Engineer: The nanobody covers an exposed strand and the neighboring helices and loops of a polymerase nucleotidyl transferase domain-containing protein from Bacteroidota.

The target is: MAPKVLNKAELLYCLSQNGKTIRSFGIERMYVFGSFVGDSKIKTNSDVDFVLEFKAGQKSFDNIVDLGDFLEQLLGRKVELLTRESLKSDTGKHILASSEEVSI

The starting binder is: QVQLVESGGGSVQAGGSLRLSCVASGDTSRIRIMGWFRQAPGKEREGVAALARLLGTTYYADSVKGRFTVSLDNAKNTVYLQMNSLKPEDTALYYCAAANFYVDEALQPSFYKYWGQGTQVTVSA

What does that surface offer?

Analyst: The target presents a strand from E80 to T83, hydrophobic side chains including F61, I64 and L87, and charged ones such as K59, E85 and K88. Numbering is sequential along each chain and follows no antibody scheme. All structures and binding outcomes here are computed estimates, and none has been measured. Each step mutates the best binder so far, the parent, and is compared with it.

Engineer: The first step changes Y to L at position 102 and Y to P at position 112, both in CDR3. What happens?

Analyst: Y102 lies against target L82 and makes backbone hydrogen bonds with L81 and T83, while Y112 grazes target F61. The pair is predicted to destabilize the complex severely, leaving no reliable pose. Losing the ring could loosen the strand pairing, or proline could distort the loop.

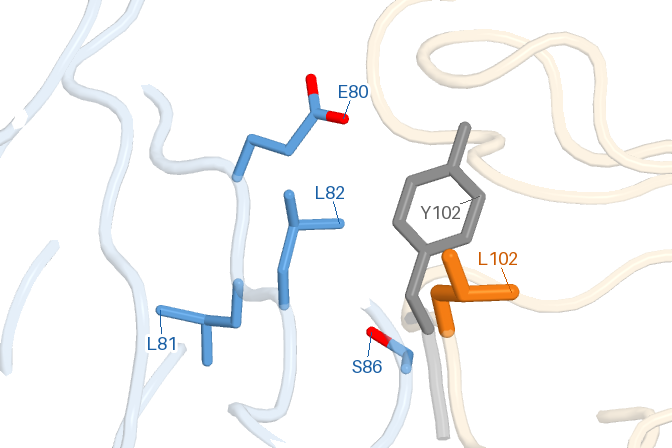
Y to L at position 102 near target E80, L81, L82 and S86, with the old side chain gray, the new one orange and target residues blue. Here and below, any dashes link polar atoms that lie close in one sampled model; some don't hold up in repeat predictions, and the text doesn't count them.

Engineer: What about V to P at position 103 with D to E at position 104?

Analyst: V103 brushes target K59, I64, T83 and S86, while D104 contacts E85 and forms a salt bridge with K88. Predicted binding is sharply reduced, and the binder's placement becomes uncertain. Proline restricts the backbone beside the strand pairing, making it a plausible but unproven cause.

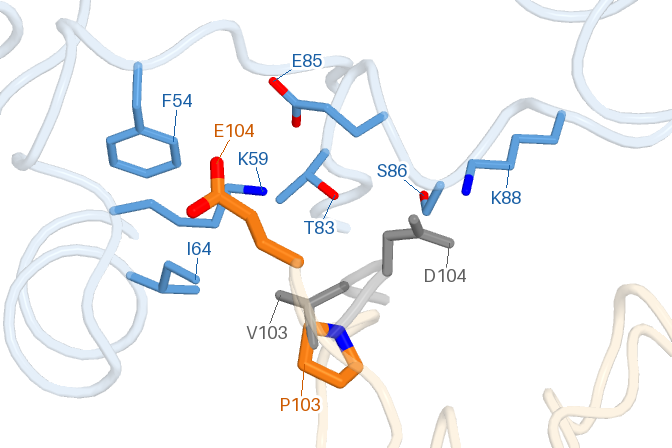
V to P at position 103 and D to E at position 104, overlaid on the parent's pose near target K59, T83, E85 and K88.

Engineer: And V to I at position 103 alone?

Analyst: Replacing that lightly engaged valine leaves predicted binding essentially unchanged. Isoleucine rests against target K59, so there seems to be room for another carbon but little benefit. The parent keeps valine.

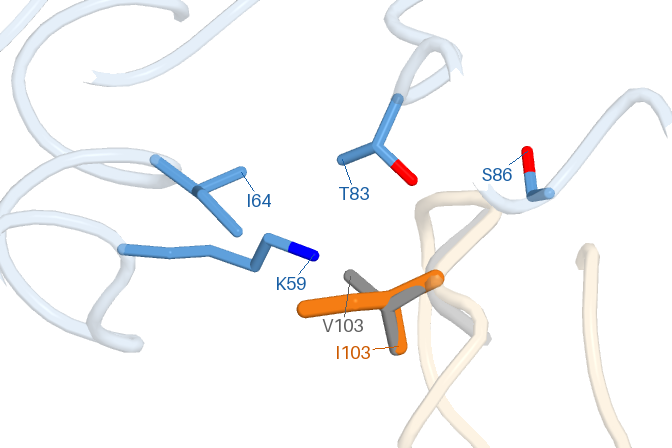
V to I at position 103, with target K59, I64, T83 and S86.

Engineer: How about G to N at position 56, in CDR2, with K to R at position 113, in CDR3?

Analyst: G56 has no consistent target partner, and K113 lies against target F61. This variant outperforms in silico and becomes the parent. N56 still lacks a steady contact, and R113 still meets F61. Arginine's flat, charged end may suit the aromatic ring, but neither mutation can be credited separately.

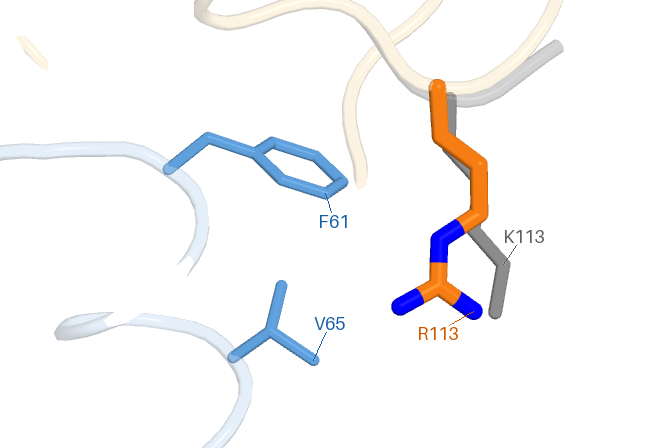
K to R at position 113, beside target F61 and V65.

Engineer: What does Y to R at position 102 do?

Analyst: It replaces the tyrosine at target L81, L82 and T83. The result is a large predicted loss, with no dependable pose. Arginine has the same backbone groups, so the side chain evidently matters, perhaps because a ring covers L82 and steadies the pairing.

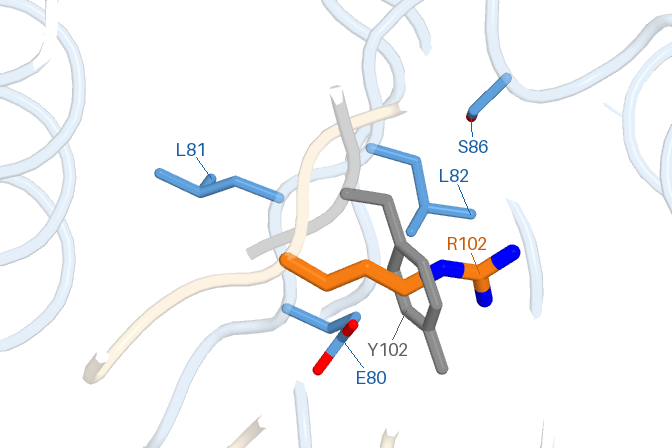
Y to R at position 102, near target E80, L81, L82 and S86.

Engineer: Take R to Q at position 32, in CDR1, with L to R at position 55, in CDR2.

Analyst: R32 forms a salt bridge with target E80. L55 contacts target L87 and, in this parent, makes a backbone hydrogen bond to S89. The variant underperforms badly in silico and cannot be placed with confidence. Removing a charge pair or putting a charge beside L87 could each be responsible.

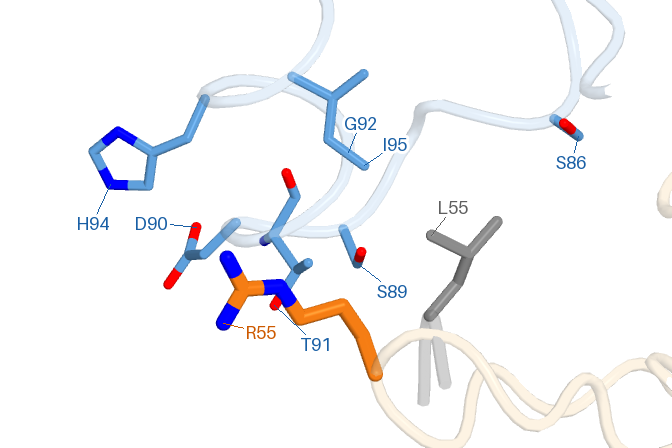
L to R at position 55, overlaid on the parent's pose near target S86, S89, T91 and I95.

Engineer: Suppose T to N at position 57, in CDR2, accompanies V to I at position 103.

Analyst: T57 skims target S86 and S89, and V103 has its light contacts around K59 and T83. Predicted binding holds about level, so the parent stays. N57 hydrogen-bonds to the backbone of target S86, binder N57 and Y59 meet target K88, and I103 meets target K59. However, binder Y102 loses its hydrogen bonds to L81 and T83, which may cancel the additions.

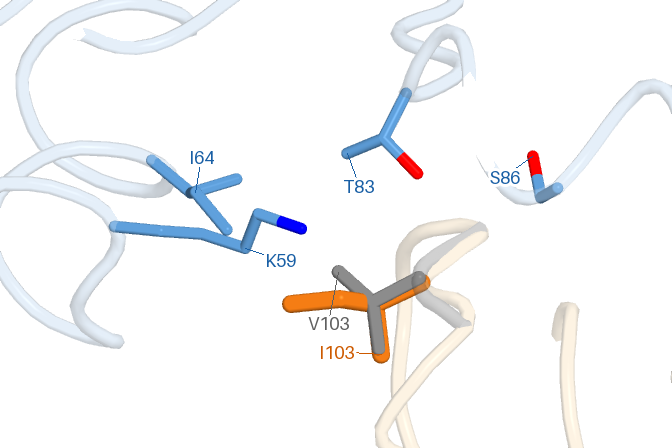
V to I at position 103, among target K59, I64, T83 and S86.

Engineer: And T to N at position 57 with S to T at position 110?

Analyst: T57 again starts near target S86 and S89, while S110 grazes target F61. There is no clear predicted gain or loss, and neither mutation is kept. T110 remains peripheral. Binder N57 and D104 gain hydrogen bonds to target S86, but Y102 loses its backbone-to-backbone pairing with L81 and T83. This looks like another trade of contacts.

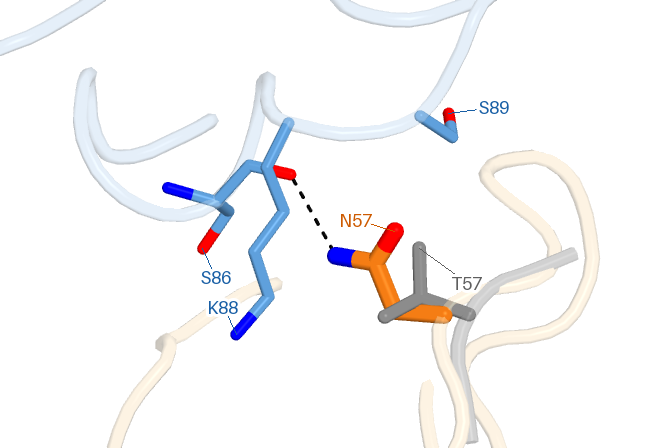
T to N at position 57, beside target S86, K88 and S89.

Engineer: What follows from L to M at position 55?

Analyst: The leucine touches target L87 and has the backbone bond to S89. Methionine is predicted to destabilize the complex. It reaches L87 and T91, but the S89 bond goes. Elsewhere, binder F101 gains target V65, while Y102 gains E80 and loses a hydrogen bond to T83. The longer, more flexible chain may seat the binder less well.

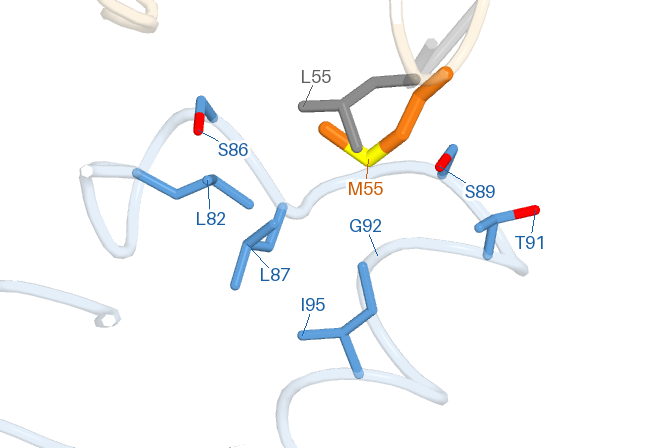
L to M at position 55, near target L82, L87, S89 and T91.

Engineer: And N to R at position 100, in CDR3?

Analyst: N100 makes no lasting contact with the target. Predicted binding is reduced. Arginine finds no steady partner either, so the contacts do not explain the result.

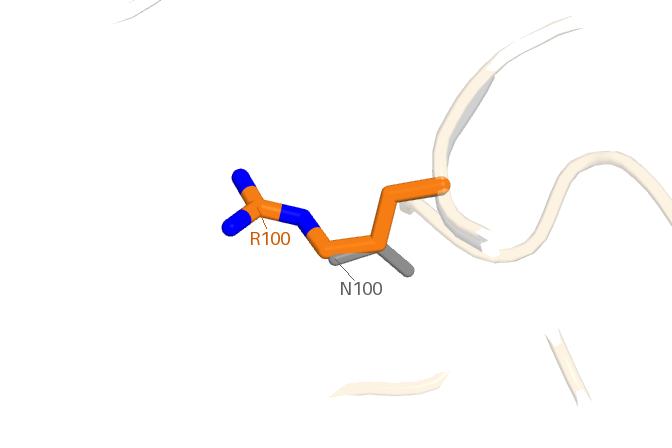
N to R at position 100, with no target residue close enough to be drawn.

Engineer: How does D to I at position 104 fare with F to H at position 111?

Analyst: D104 contacts target E85 and pairs with K88, while F111 spreads across target K59, S60, F61 and I64. Together they bring a steep predicted loss and no trustworthy pose. Isoleucine cannot form the salt bridge, and histidine is smaller and more polar than phenylalanine. Either could contribute.

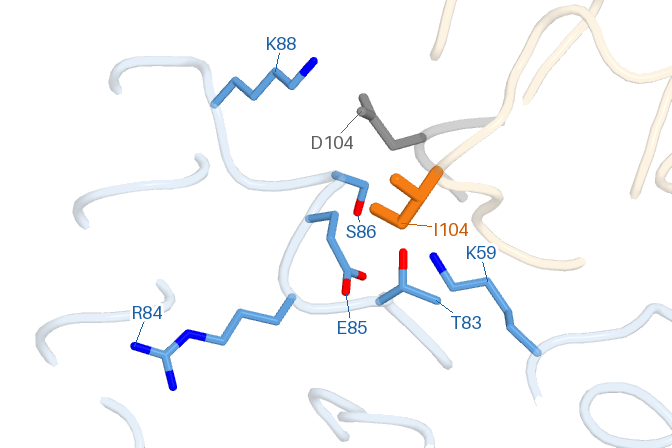
D to I at position 104, overlaid on the parent's pose near target K59, E85, S86 and K88.

Engineer: What about F to E at position 101?

Analyst: F101, in CDR3, nestles against target F61 and I64. Glutamate is predicted to destabilize the complex strongly, and no convincing arrangement emerges. The likely cost is losing a hydrophobic ring while forcing a charge against nonpolar side chains.

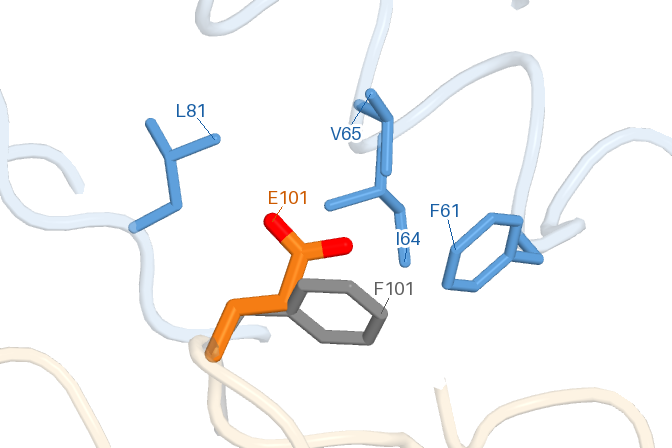
F to E at position 101, overlaid on the parent's pose near target F61, I64, V65 and L81.

Engineer: And L to S at position 55?

Analyst: This replaces the leucine beside target L87 and S89. Predicted binding is greatly reduced, with the pose left uncertain. Serine is probably too small and polar to cover L87. Alongside methionine's milder loss, this suggests that both hydrophobicity and shape count.

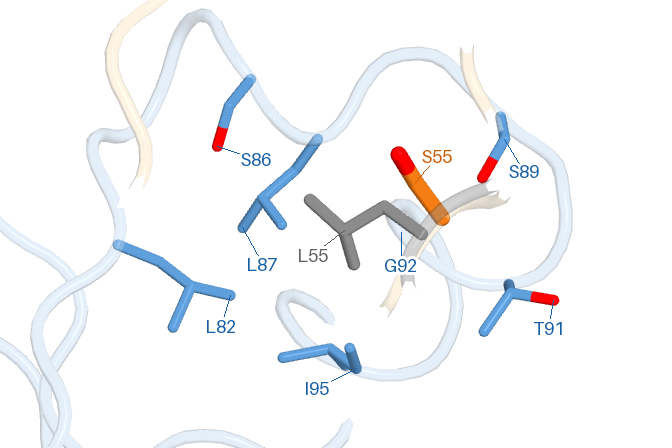
L to S at position 55, near target L82, L87, S89 and I95.

Engineer: What happens with F to D at position 101?

Analyst: The ring against target F61 and I64 is again replaced. Aspartate underperforms by a wide margin in silico, without a reliable pose. Both acids behave alike, consistent with a patch that needs nonpolar cover, though charge and loss of the ring are not separated.

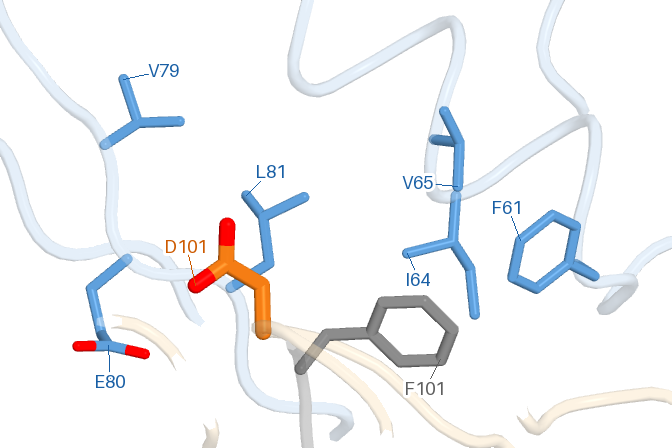
F to D at position 101, overlaid on the parent's pose near target F61, I64, E80 and L81.

Engineer: How about A to V at position 99, in CDR3?

Analyst: A99 has no regular contact with the target. Valine gives a large predicted gain and is carried forward in the new parent. It only grazes target F61, but binder F101 now reaches target L81, and binder R30 forms a salt bridge with target D47. The extra bulk may brace CDR3 and adjust how the binder sits.

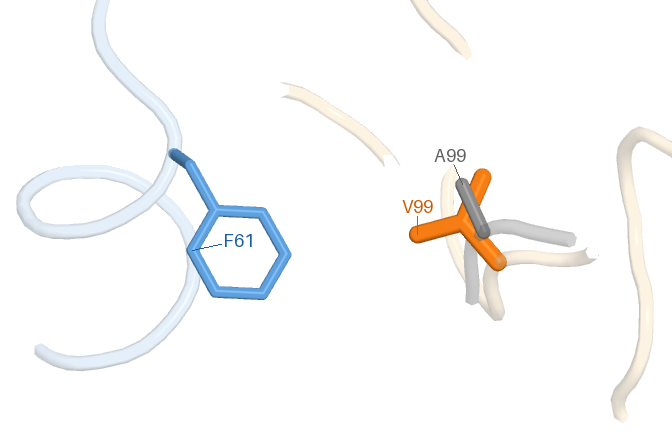
A to V at position 99, beside target F61.

Engineer: Then V to S at position 99 with D to R at position 104?

Analyst: V99 lightly touches target F61. In this parent, D104 contacts target E85 but lacks the K88 salt bridge. The pair is predicted to destabilize the complex heavily, leaving its geometry unresolved. Serine may undo valine's support, and arginine may be repelled by target K59 and K88.

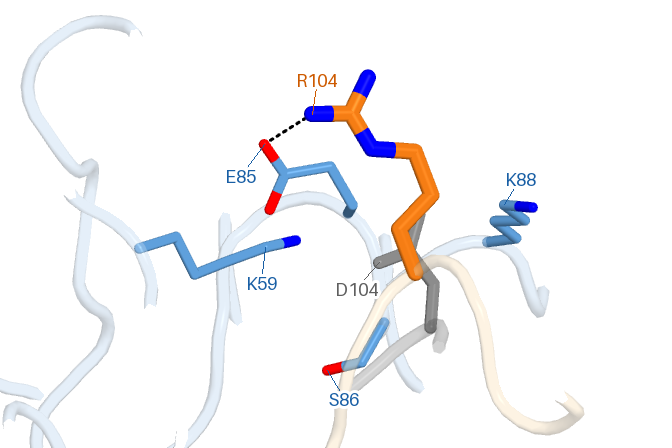
D to R at position 104, near target K59, E85, S86 and K88.

Engineer: And D to E at position 104 alone?

Analyst: The aspartate rests against target E85. Predicted binding is about the same, so the parent stands. Glutamate keeps that contact and restores the K88 salt bridge, while binder V103 settles against target T83. The bridge apparently adds little. This tolerance also points toward proline in the second step, although that parent differed.

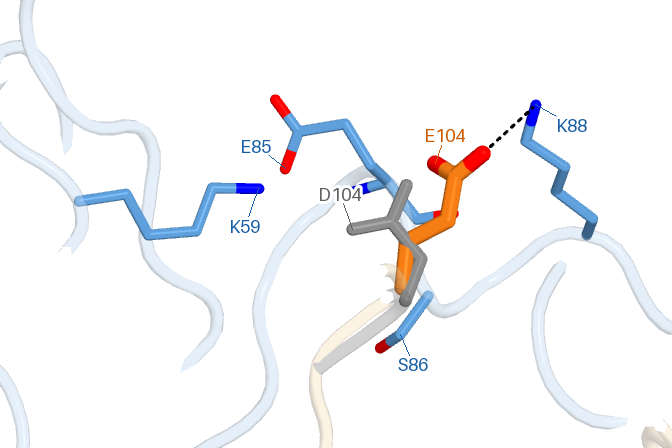
D to E at position 104, with target K59, E85, S86 and K88.

Engineer: What about L to P at position 54, in CDR2, with F to R at position 111?

Analyst: L54 skims target T91, and F111 covers target K59, S60, F61 and I64. The predicted loss is large, with no credible placement. Proline could bend CDR2 beside binder L55, while arginine brings a charge to a hydrophobic patch next to a target lysine. Their effects cannot be separated.

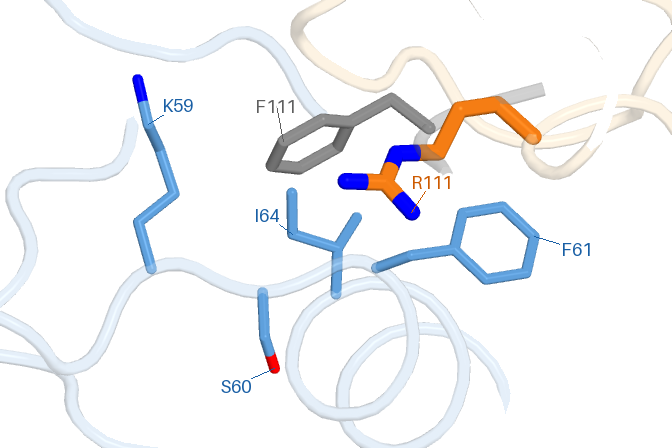
F to R at position 111, near target K59, S60, F61 and I64.

Engineer: Which design comes out best overall?

Analyst: It carries G to N at position 56, A to V at position 99 and K to R at position 113. It far outperforms the start in silico, with a confidently modelled interface.

Its sequence is: QVQLVESGGGSVQAGGSLRLSCVASGDTSRIRIMGWFRQAPGKEREGVAALARLLNTTYYADSVKGRFTVSLDNAKNTVYLQMNSLKPEDTALYYCAAVNFYVDEALQPSFYRYWGQGTQVTVSA

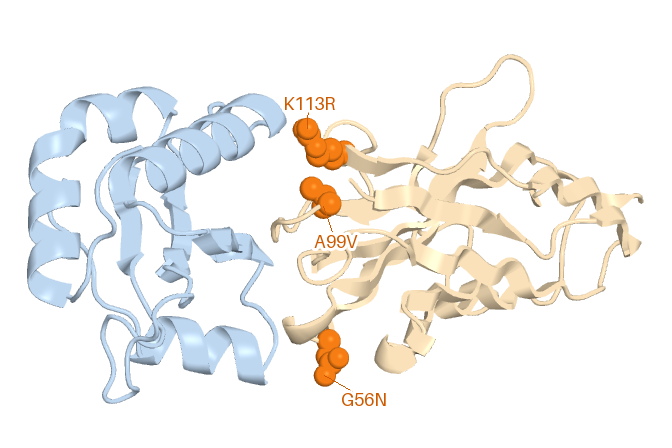
The final complex, with the target pale blue, the binder pale orange and side chains that differ from the start as orange spheres.

Engineer: So what does this target want from a binder?

Analyst: The predictions favor hydrophobic cover of target F61 and I64 by binder F101 and F111, with R113 alongside and valine at position 99. They favor tyrosine at 102 along the target's L81 to T83 strand, and leucine at 55 against L87. Single mutations support the roles of 55, 99, 101 and 102, whereas 111 and 113 change only in pairs.

Around that core, binder R30, R32 and E105 pair with target D47, E80 and K59 respectively, though their separate contributions are untested. Position 103 accepts valine or isoleucine, and 104 accepts either acid.

The predictions disfavor acids at 101, arginine at 100 or 102, and serine or methionine at 55. Every proline variant also fares poorly, though each carries another mutation. Extra polar contacts at the rim bring no clear predicted gain, so the priority is preserving the hydrophobic fit.